User: The target is an anti-sigma factor from Betaproteobacteria, possibly a single domain of it.

Target sequence: MTEREGVKMVMQGNLDMDTVPVLYATGLKHLAGADLHVDFSRVEAVDSAAVSMLLGWARTAQRGQRELRVAGLPDDLLSLARLYGVDELLPRQSE

Starting nanobody, numbered sequentially along the chain: QVQLQESGGGLVQPGGSLRLSCAASGTIDYNALLGWYRQAPGKERELVASIRDNIAIAYAESVEGRFTISRDNVKNTLYLQMNSLKPEDTAMYYCRDDKSDSWGQGTQVTVSS

Predicted starting complex, target first:
């Protein structure tokens, strides 16, 4: 049992080249201080930038010994990850 | 340069509610990551909630479902609605603008019977 509590981040709207750079930086800030649980259930649209963001977060979490969980991944995001051959590198999906 | 001033703290009974306000003077980037942090005696300052525009909101798991962060861009004010307060929520609460690395002076919240 750890004293450190996690942070839950809920995202919404579109994950694209306009939003991903800011969201990526936001997730990195939270991972620096806590385990991170990211909820994609309110996300309306994604493109390949969203896949890159997830992979970057996962790499950072691993290096910092933080847990990263994701929930509600849109089917489009999963399809893009499969297309790029990186679906097995995605963070652990939680319920 | 951004200056932040918290208000709305006080003494409240368990189960009660408070609304904290953080008024900003100066220019805050519309896309700034704004947040509420708290520090209880003998503990490190910890994230309570953060908001990035209308695209991402985060909460410490200990307050999820009880606290709500919001931003009024017209009034240039950040809010924290705190419901179902518990004694463990007792702390000094600080507002922060991450981009400018600015902190407010803090407002005390005490939850006690």

Expert: All the structures and binding effects discussed here are computed predictions, and none is a measurement.

User: What does I57V/D98Y do to the nanobody?

Expert: This mutant ranks worse than the start. Val57 keeps the backbone hydrogen bond that Ile57 makes with target Val10. In CDR3, however, Asp98 forms a salt bridge with target Lys29, whereas the uncharged Tyr98 only grazes Lys29 and His30. Losing that charge pair is a plausible cost, though the two changes are not separated.

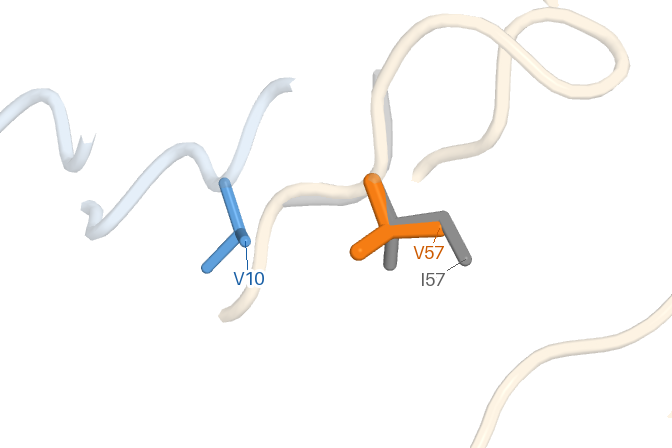
I57V beside target Val10, with the old side chain in gray, the new one in orange and target residues in blue. The close-ups each come from a single predicted structure, whose polar contacts are dashed; only those that persist from model to model count as bonds in the text.

User: How about I57L/A58P, both in CDR2?

Expert: It is far less likely to bind, by the model, which finds no reliable placement for it. In the starting design, Ile57 pairs its backbone with target Val10, and Ala58 rests against target Met9 and His30. Proline has a constrained backbone and no amide hydrogen, so it may distort this strand-like stretch.

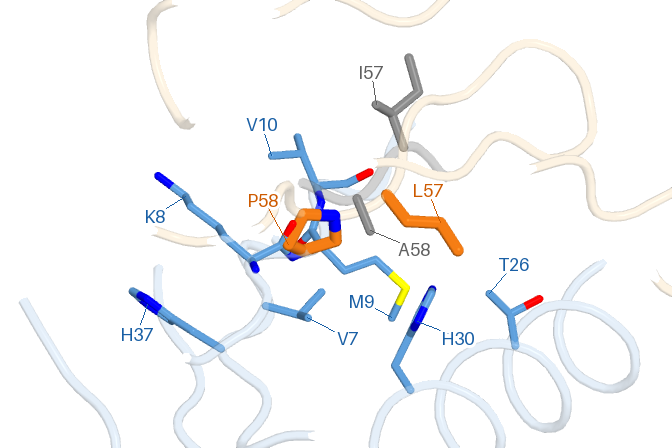
A58P and I57L, laid onto the earlier design's pose, with target Val7, Lys8, Met9, Val10, Thr26 and His30.

User: And L33F/Y59W?

Expert: This mutant ranks better and becomes the best design so far. In CDR1, Leu33 touches only Thr26 of the target helix, while Phe33 reaches Val22 and Leu23 too. Trp59 retains the backbone bond to target Lys8 and adds packing against Lys8 and Val10. Binder Ser50, Arg52 and Asn54 lose hydrogen bonds, but Arg52 finds a new one to the backbone of target Thr19. The larger rings may help by covering more nonpolar surface.

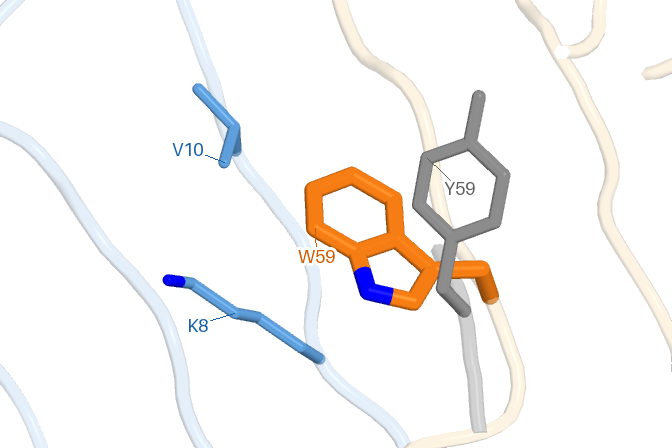
Y59W next to target Lys8 and Val10.

User: Building on that, what happens with N54D/W59Y?

Expert: It is predicted to bind much more weakly. Asp54, like the asparagine, barely reaches target Gln12. Tyr59 holds the backbone bond to target Lys8 but gives up tryptophan's packing on Lys8 and Val10. Binder Arg52 also lets go of target Thr19, and Ala56 of target Met11. These scattered losses don't reveal which change matters more.

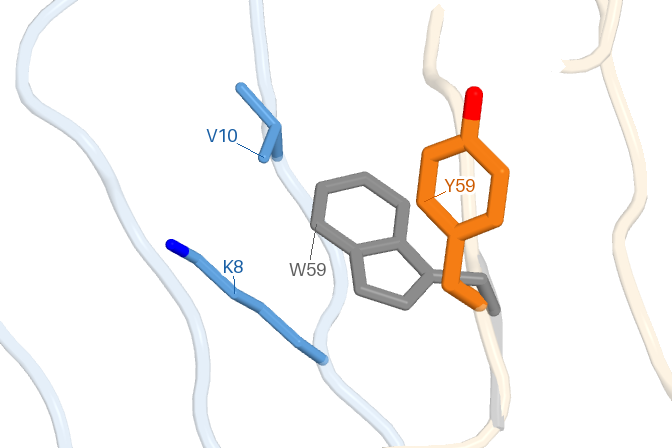
W59Y alongside target Lys8 and Val10.

User: What about R52Q/A56P/A58V?

Expert: The mutant ranks far lower than the best design so far. Gln52 loses arginine's hold on target Thr19, and Pro56 loses alanine's contact with target Met11. Val58 extends from target Met9 to Val7 and His30, but binder Ile55 loses both its backbone bond to target Gln12 and its packing on the helix. The proline may be pulling its neighbor out of place.

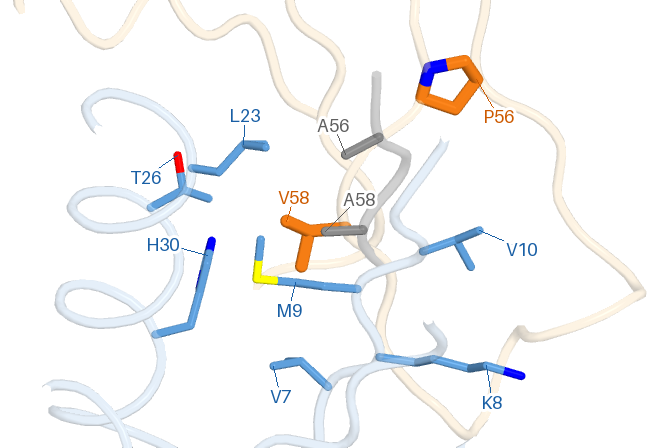
A58V and A56P among target Val7, Lys8, Met9, Val10, Leu23, Thr26 and His30.

User: How does R52K/A56Y fare?

Expert: It ranks worse. Lys52 still touches target Val22 but lacks arginine's hydrogen bond to Thr19. Tyr56 contacts target Met9, Met11, Leu23 and Thr26, where alanine meets just Met11. Meanwhile binder Phe33 leaves target Leu23, and Leu47 leaves target His30. The ring may be crowding the space between the target's strand and helix.

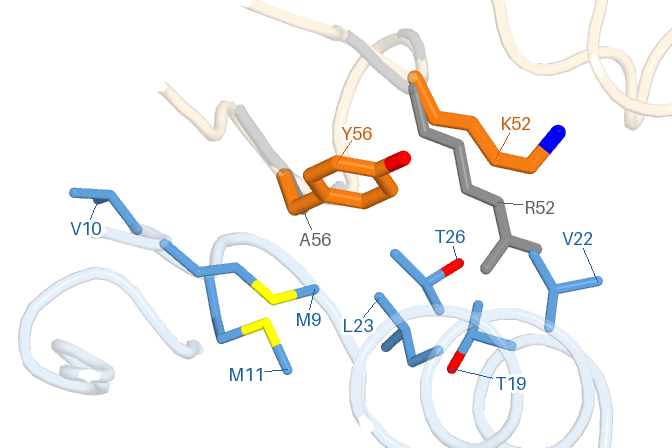
A56Y and R52K with target Met9, Val10, Met11, Thr19, Val22, Leu23 and Thr26.

User: And R52I/I55V/W59Y?

Expert: The combination is predicted to be deleterious. Ile52 trades the hydrogen bond to target Thr19 for nonpolar contact along Val22, Leu23 and Thr26, while binder Phe33 loses Val22 and Leu23, so the two may compete for one patch. Val55 preserves isoleucine's contacts, and Tyr59 again drops the packing on target Lys8 and Val10.

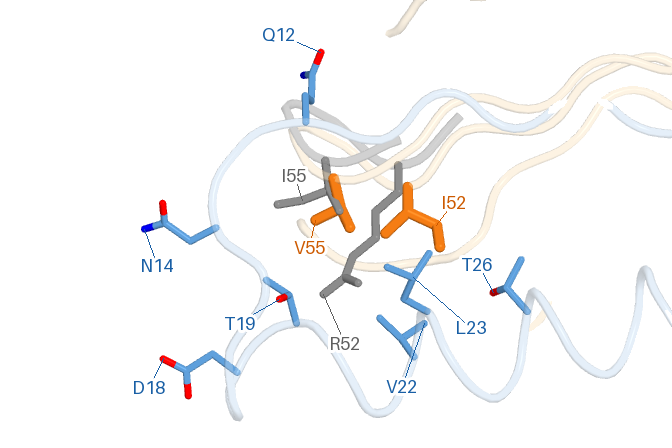
I55V and R52I near target Gln12, Thr19, Val22, Leu23 and Thr26.

User: What does N54I/R96T do?

Expert: It ranks lower. Ile54 gains a backbone hydrogen bond to target Gln12, and Thr96, which makes no stable target contact, removes a positive charge from beside target Lys29. Both look helpful, but binder Phe33 shifts from target Val22 and Leu23 toward His30, and Arg52 moves its hydrogen bond from target Thr19 to Thr26. That rearrangement may offset the gains.

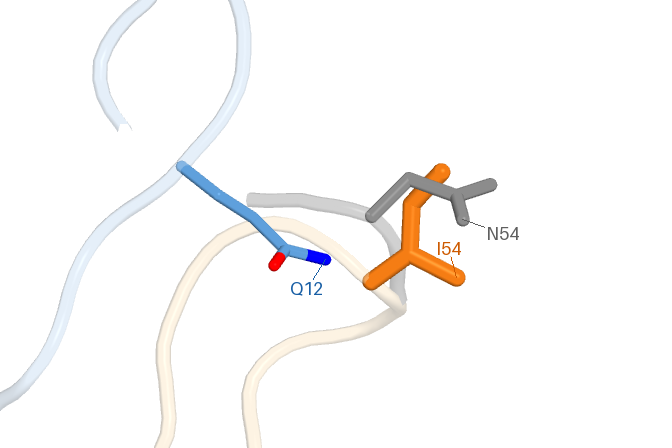
N54I beside target Gln12.

User: What is the prediction for A56F/I57L/R96L?

Expert: By the model, this mutant is much less likely to bind. Phe56 swaps target Met11 for Met9, Leu23 and Thr26, as binder Phe33 loses Leu23 and Arg52 loses target Thr19. Leu57 keeps the backbone bond to target Val10, and Leu96 removes the like charge near target Lys29. As with tyrosine, a ring at binder position 56 seems to displace its neighbors.

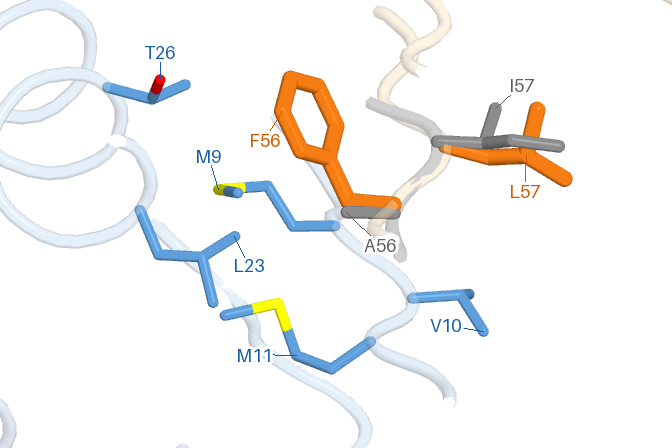
A56F and I57L with target Met9, Val10, Met11, Leu23 and Thr26.

User: How about R52K/A56S/I57E?

Expert: It ranks worse than the best design so far. Ser56 exchanges packing on target Met11 for a hydrogen bond to the Val10 backbone, and Glu57 maintains its own backbone pairing with Val10. Lys52 again misses target Thr19. That loss could contribute, as could a polar hydroxyl in largely nonpolar surroundings.

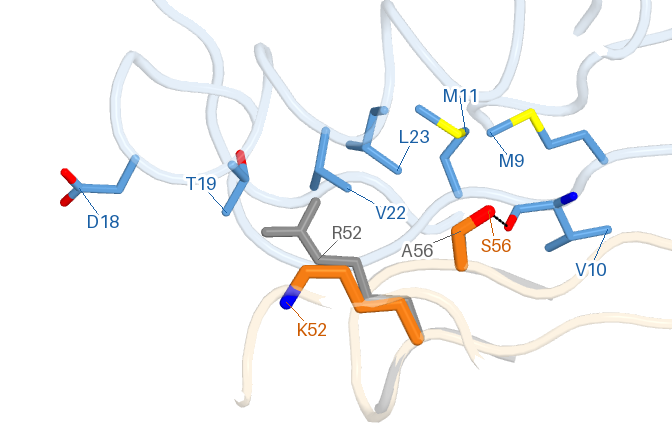
A56S and R52K near target Met9, Val10, Met11, Thr19, Val22 and Leu23.

User: And A56M/I57L?

Expert: Weaker binding is predicted. Met56 contacts target Met9 and Leu23 instead of Met11, and Leu57 pairs with target Val10 as before. Binder Arg52, although unchanged, loses its hold on target Thr19. This suggests that even a flexible side chain can be too large at position 56, but the leucine's part is unresolved.

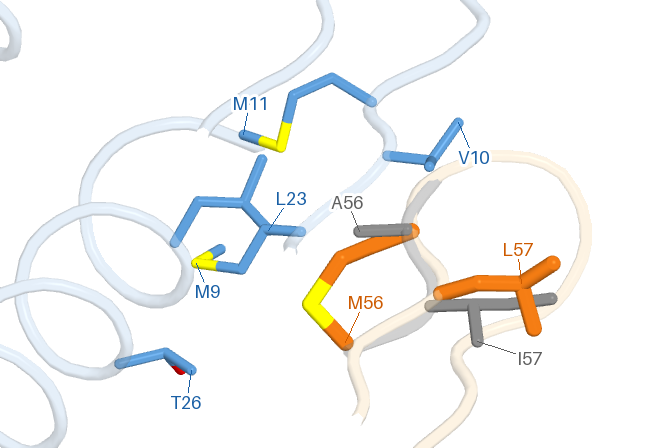
A56M and I57L against target Met9, Val10, Met11, Leu23 and Thr26.

User: What happens with I57E/A58I?

Expert: This mutant ranks higher, and both changes are carried forward in the best design so far. Glu57 keeps the backbone bond to target Val10. Ile58 packs against target His30 as well as Met9, the only one alanine reaches here. Binder Glu64 gains contact with target Lys8, while Trp59 loses its side-chain packing. Isoleucine plausibly fills the space between strand and helix better, though glutamate may also contribute.

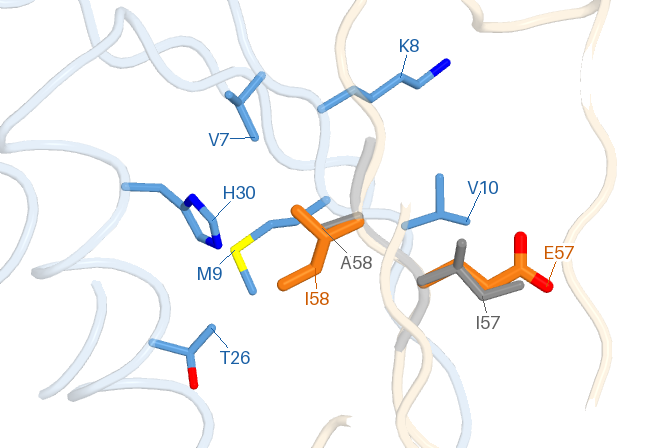
A58I and I57E with target Val7, Lys8, Met9, Val10, Thr26 and His30.

User: From there, what about R52T/I55V?

Expert: It is predicted to bind more weakly. Arg52 hydrogen-bonds to and packs against target Thr19, whereas Thr52 makes no lasting contact. Val55 retains the backbone bond to target Gln12 and the packing on Thr19 and Leu23. The visible loss is thus at position 52, where nothing replaces arginine's contacts.

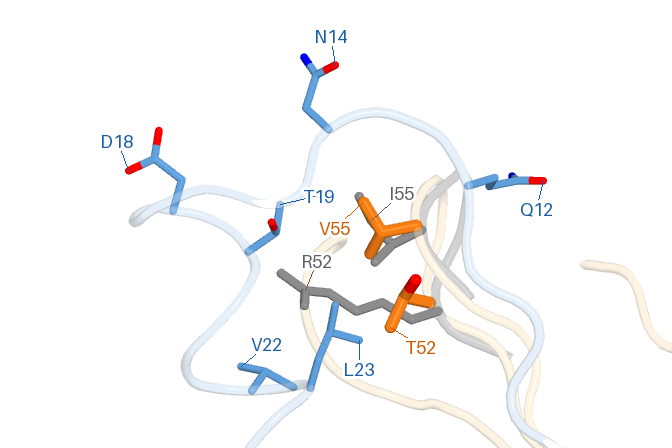
I55V and R52T near target Gln12, Thr19, Val22 and Leu23.

User: How does N54D/I55F compare?

Expert: It ranks worse. Asp54 gains a backbone hydrogen bond to target Gln12, which the asparagine only brushes. Phe55 keeps its own bond to Gln12 and still touches target Thr19, but loses Leu23. A flat ring may fit this spot less well than isoleucine does.

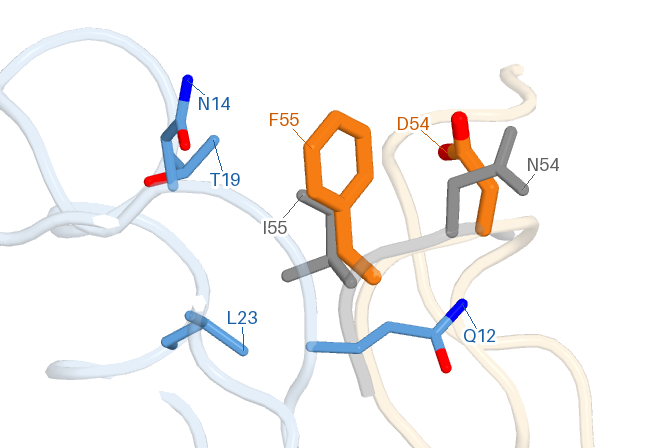
I55F and N54D with target Gln12, Asn14, Thr19 and Leu23.

User: And F33E/R52V/N54D?

Expert: The trio is predicted to be beneficial and becomes the best design so far. Glu33 gives up phenylalanine's packing on target Val22, Leu23 and Thr26 for a salt bridge with Lys29 and a hydrogen bond to His30. Val52 loses target Thr19 but covers Val22, Asp54 bonds through its backbone to target Gln12, and binder Ile58 now reaches target Thr26. The changes may be complementary, with the acid serving the helix's polar end and valine taking over part of the vacated nonpolar patch.

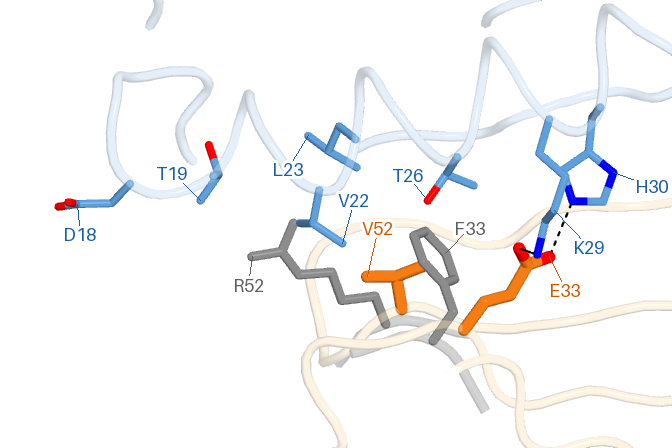
F33E and R52V along target Thr19, Val22, Leu23, Thr26, Lys29 and His30.

User: On that design, what does N31F/W59Y do?

Expert: It ranks about the same, so neither change is kept. Phe31 packs on target Val22, which asparagine hardly touches, but binder Val52 loses that contact, and Leu47 loses target Val7 and His30. Tyr59 keeps the backbone bond to target Lys8. Tryptophan no longer packs on the target in the best design so far, which may be why replacing it is tolerated here.

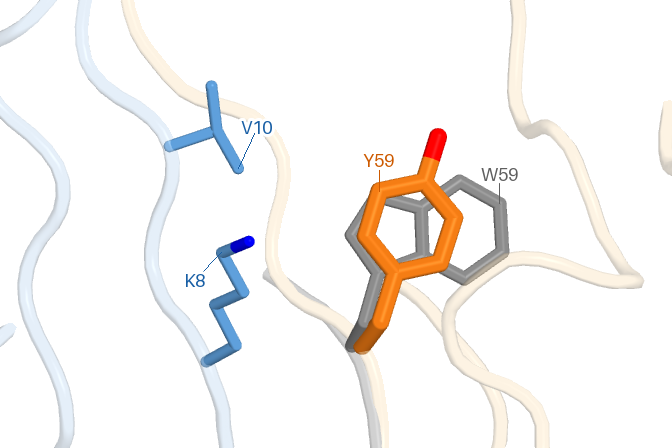
W59Y by target Lys8 and Val10.

User: What about I55T/A56G/I58F?

Expert: The prediction is roughly neutral, and the best design so far stands. Thr55 keeps target Gln12 and Thr19 but loses Leu23, and Gly56, like alanine here, makes only glancing contact. Phe58 adds target Val7 and Gly27 to isoleucine's contacts, while binder Val52 gains target Leu23 and Thr26. Gains and losses may simply cancel.

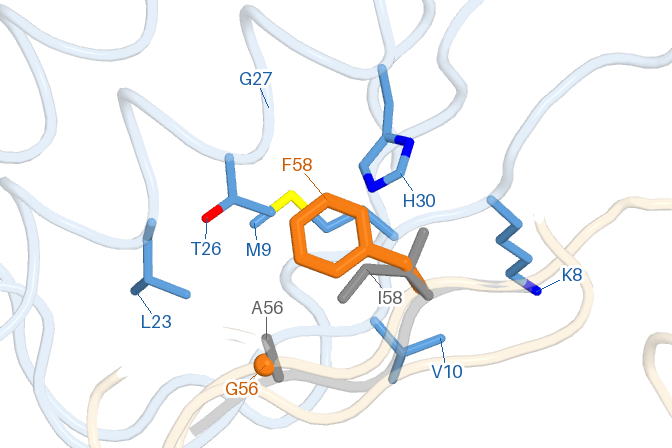
I58F and A56G among target Lys8, Met9, Val10, Leu23, Thr26, Gly27 and His30.

User: And E33Y/I55L?

Expert: It ranks about level with the best design so far and is not adopted. Leu55 reproduces isoleucine's contacts with target Gln12, Thr19 and Leu23. Tyr33 loses glutamate's bonds to target Lys29 and His30 and only skims Val22. The contacts don't explain the lack of a penalty, which cautions against crediting Glu33 alone for the earlier gain.

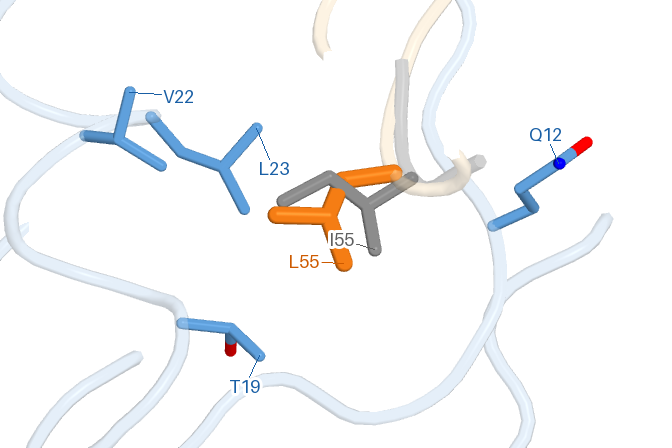
I55L near target Gln12, Thr19, Val22 and Leu23.

User: Which design is best overall?

Expert: The one carrying L33E/R52V/N54D/I57E/A58I/Y59W relative to the start. It ranks far better than the starting nanobody, and its interface is predicted with confidence.

Final sequence: QVQLQESGGGLVQPGGSLRLSCAASGTIDYNAELGWYRQAPGKERELVASIVDDIAEIWAESVEGRFTISRDNVKNTLYLQMNSLKPEDTAMYYCRDDKSDSWGQGTQVTVSS

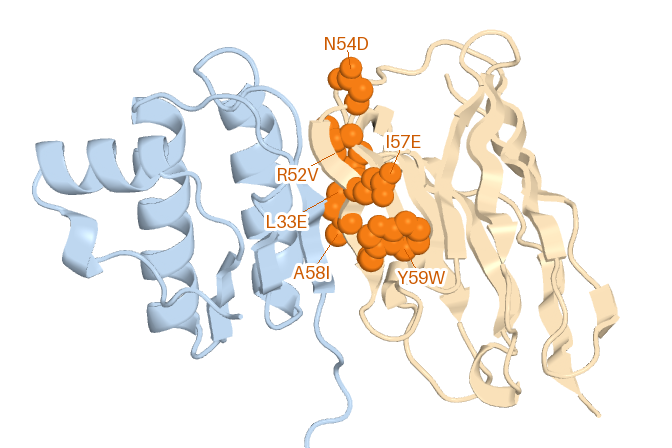
The whole final complex, with the target in pale blue, the binder in pale orange and side chains that differ from the start as orange spheres.

User: So what does this target want from a binder?

Expert: The predictions favor a binder that pairs its backbone along the target's exposed strand: binder Ile55 with Gln12, Glu57 with Val10, Trp59 with Lys8 and Glu61 with Gly6. These bonds survive many side-chain changes, but both mutants with proline in this stretch, at 56 or 58, rank far lower.

Between strand and helix, the favored binder has a sizable hydrophobic side chain at 58, against target Met9 and His30, and isoleucine or leucine at 55, against target Thr19 and Leu23. Binder position 56 is best left as alanine or perhaps glycine, since every mutant with anything larger ranks worse. Tryptophan is the safer choice at 59, although tyrosine is tolerated in the final setting.

Along the helix, binder positions 33 and 52 seem best chosen together: phenylalanine with arginine, or glutamate with valine in the higher-ranking design that also has Asp54. Every mutant that replaces Arg52 while keeping Phe33 ranks lower. Acidic side chains suit the rim, with binder Glu33 and Asp98 meeting target Lys29 and Glu64 meeting target Lys8, though the salt bridge from 33 appears dispensable. Because all the changes come in groups, these preferences are inferences, and extra contacts alone do not ensure tighter predicted binding.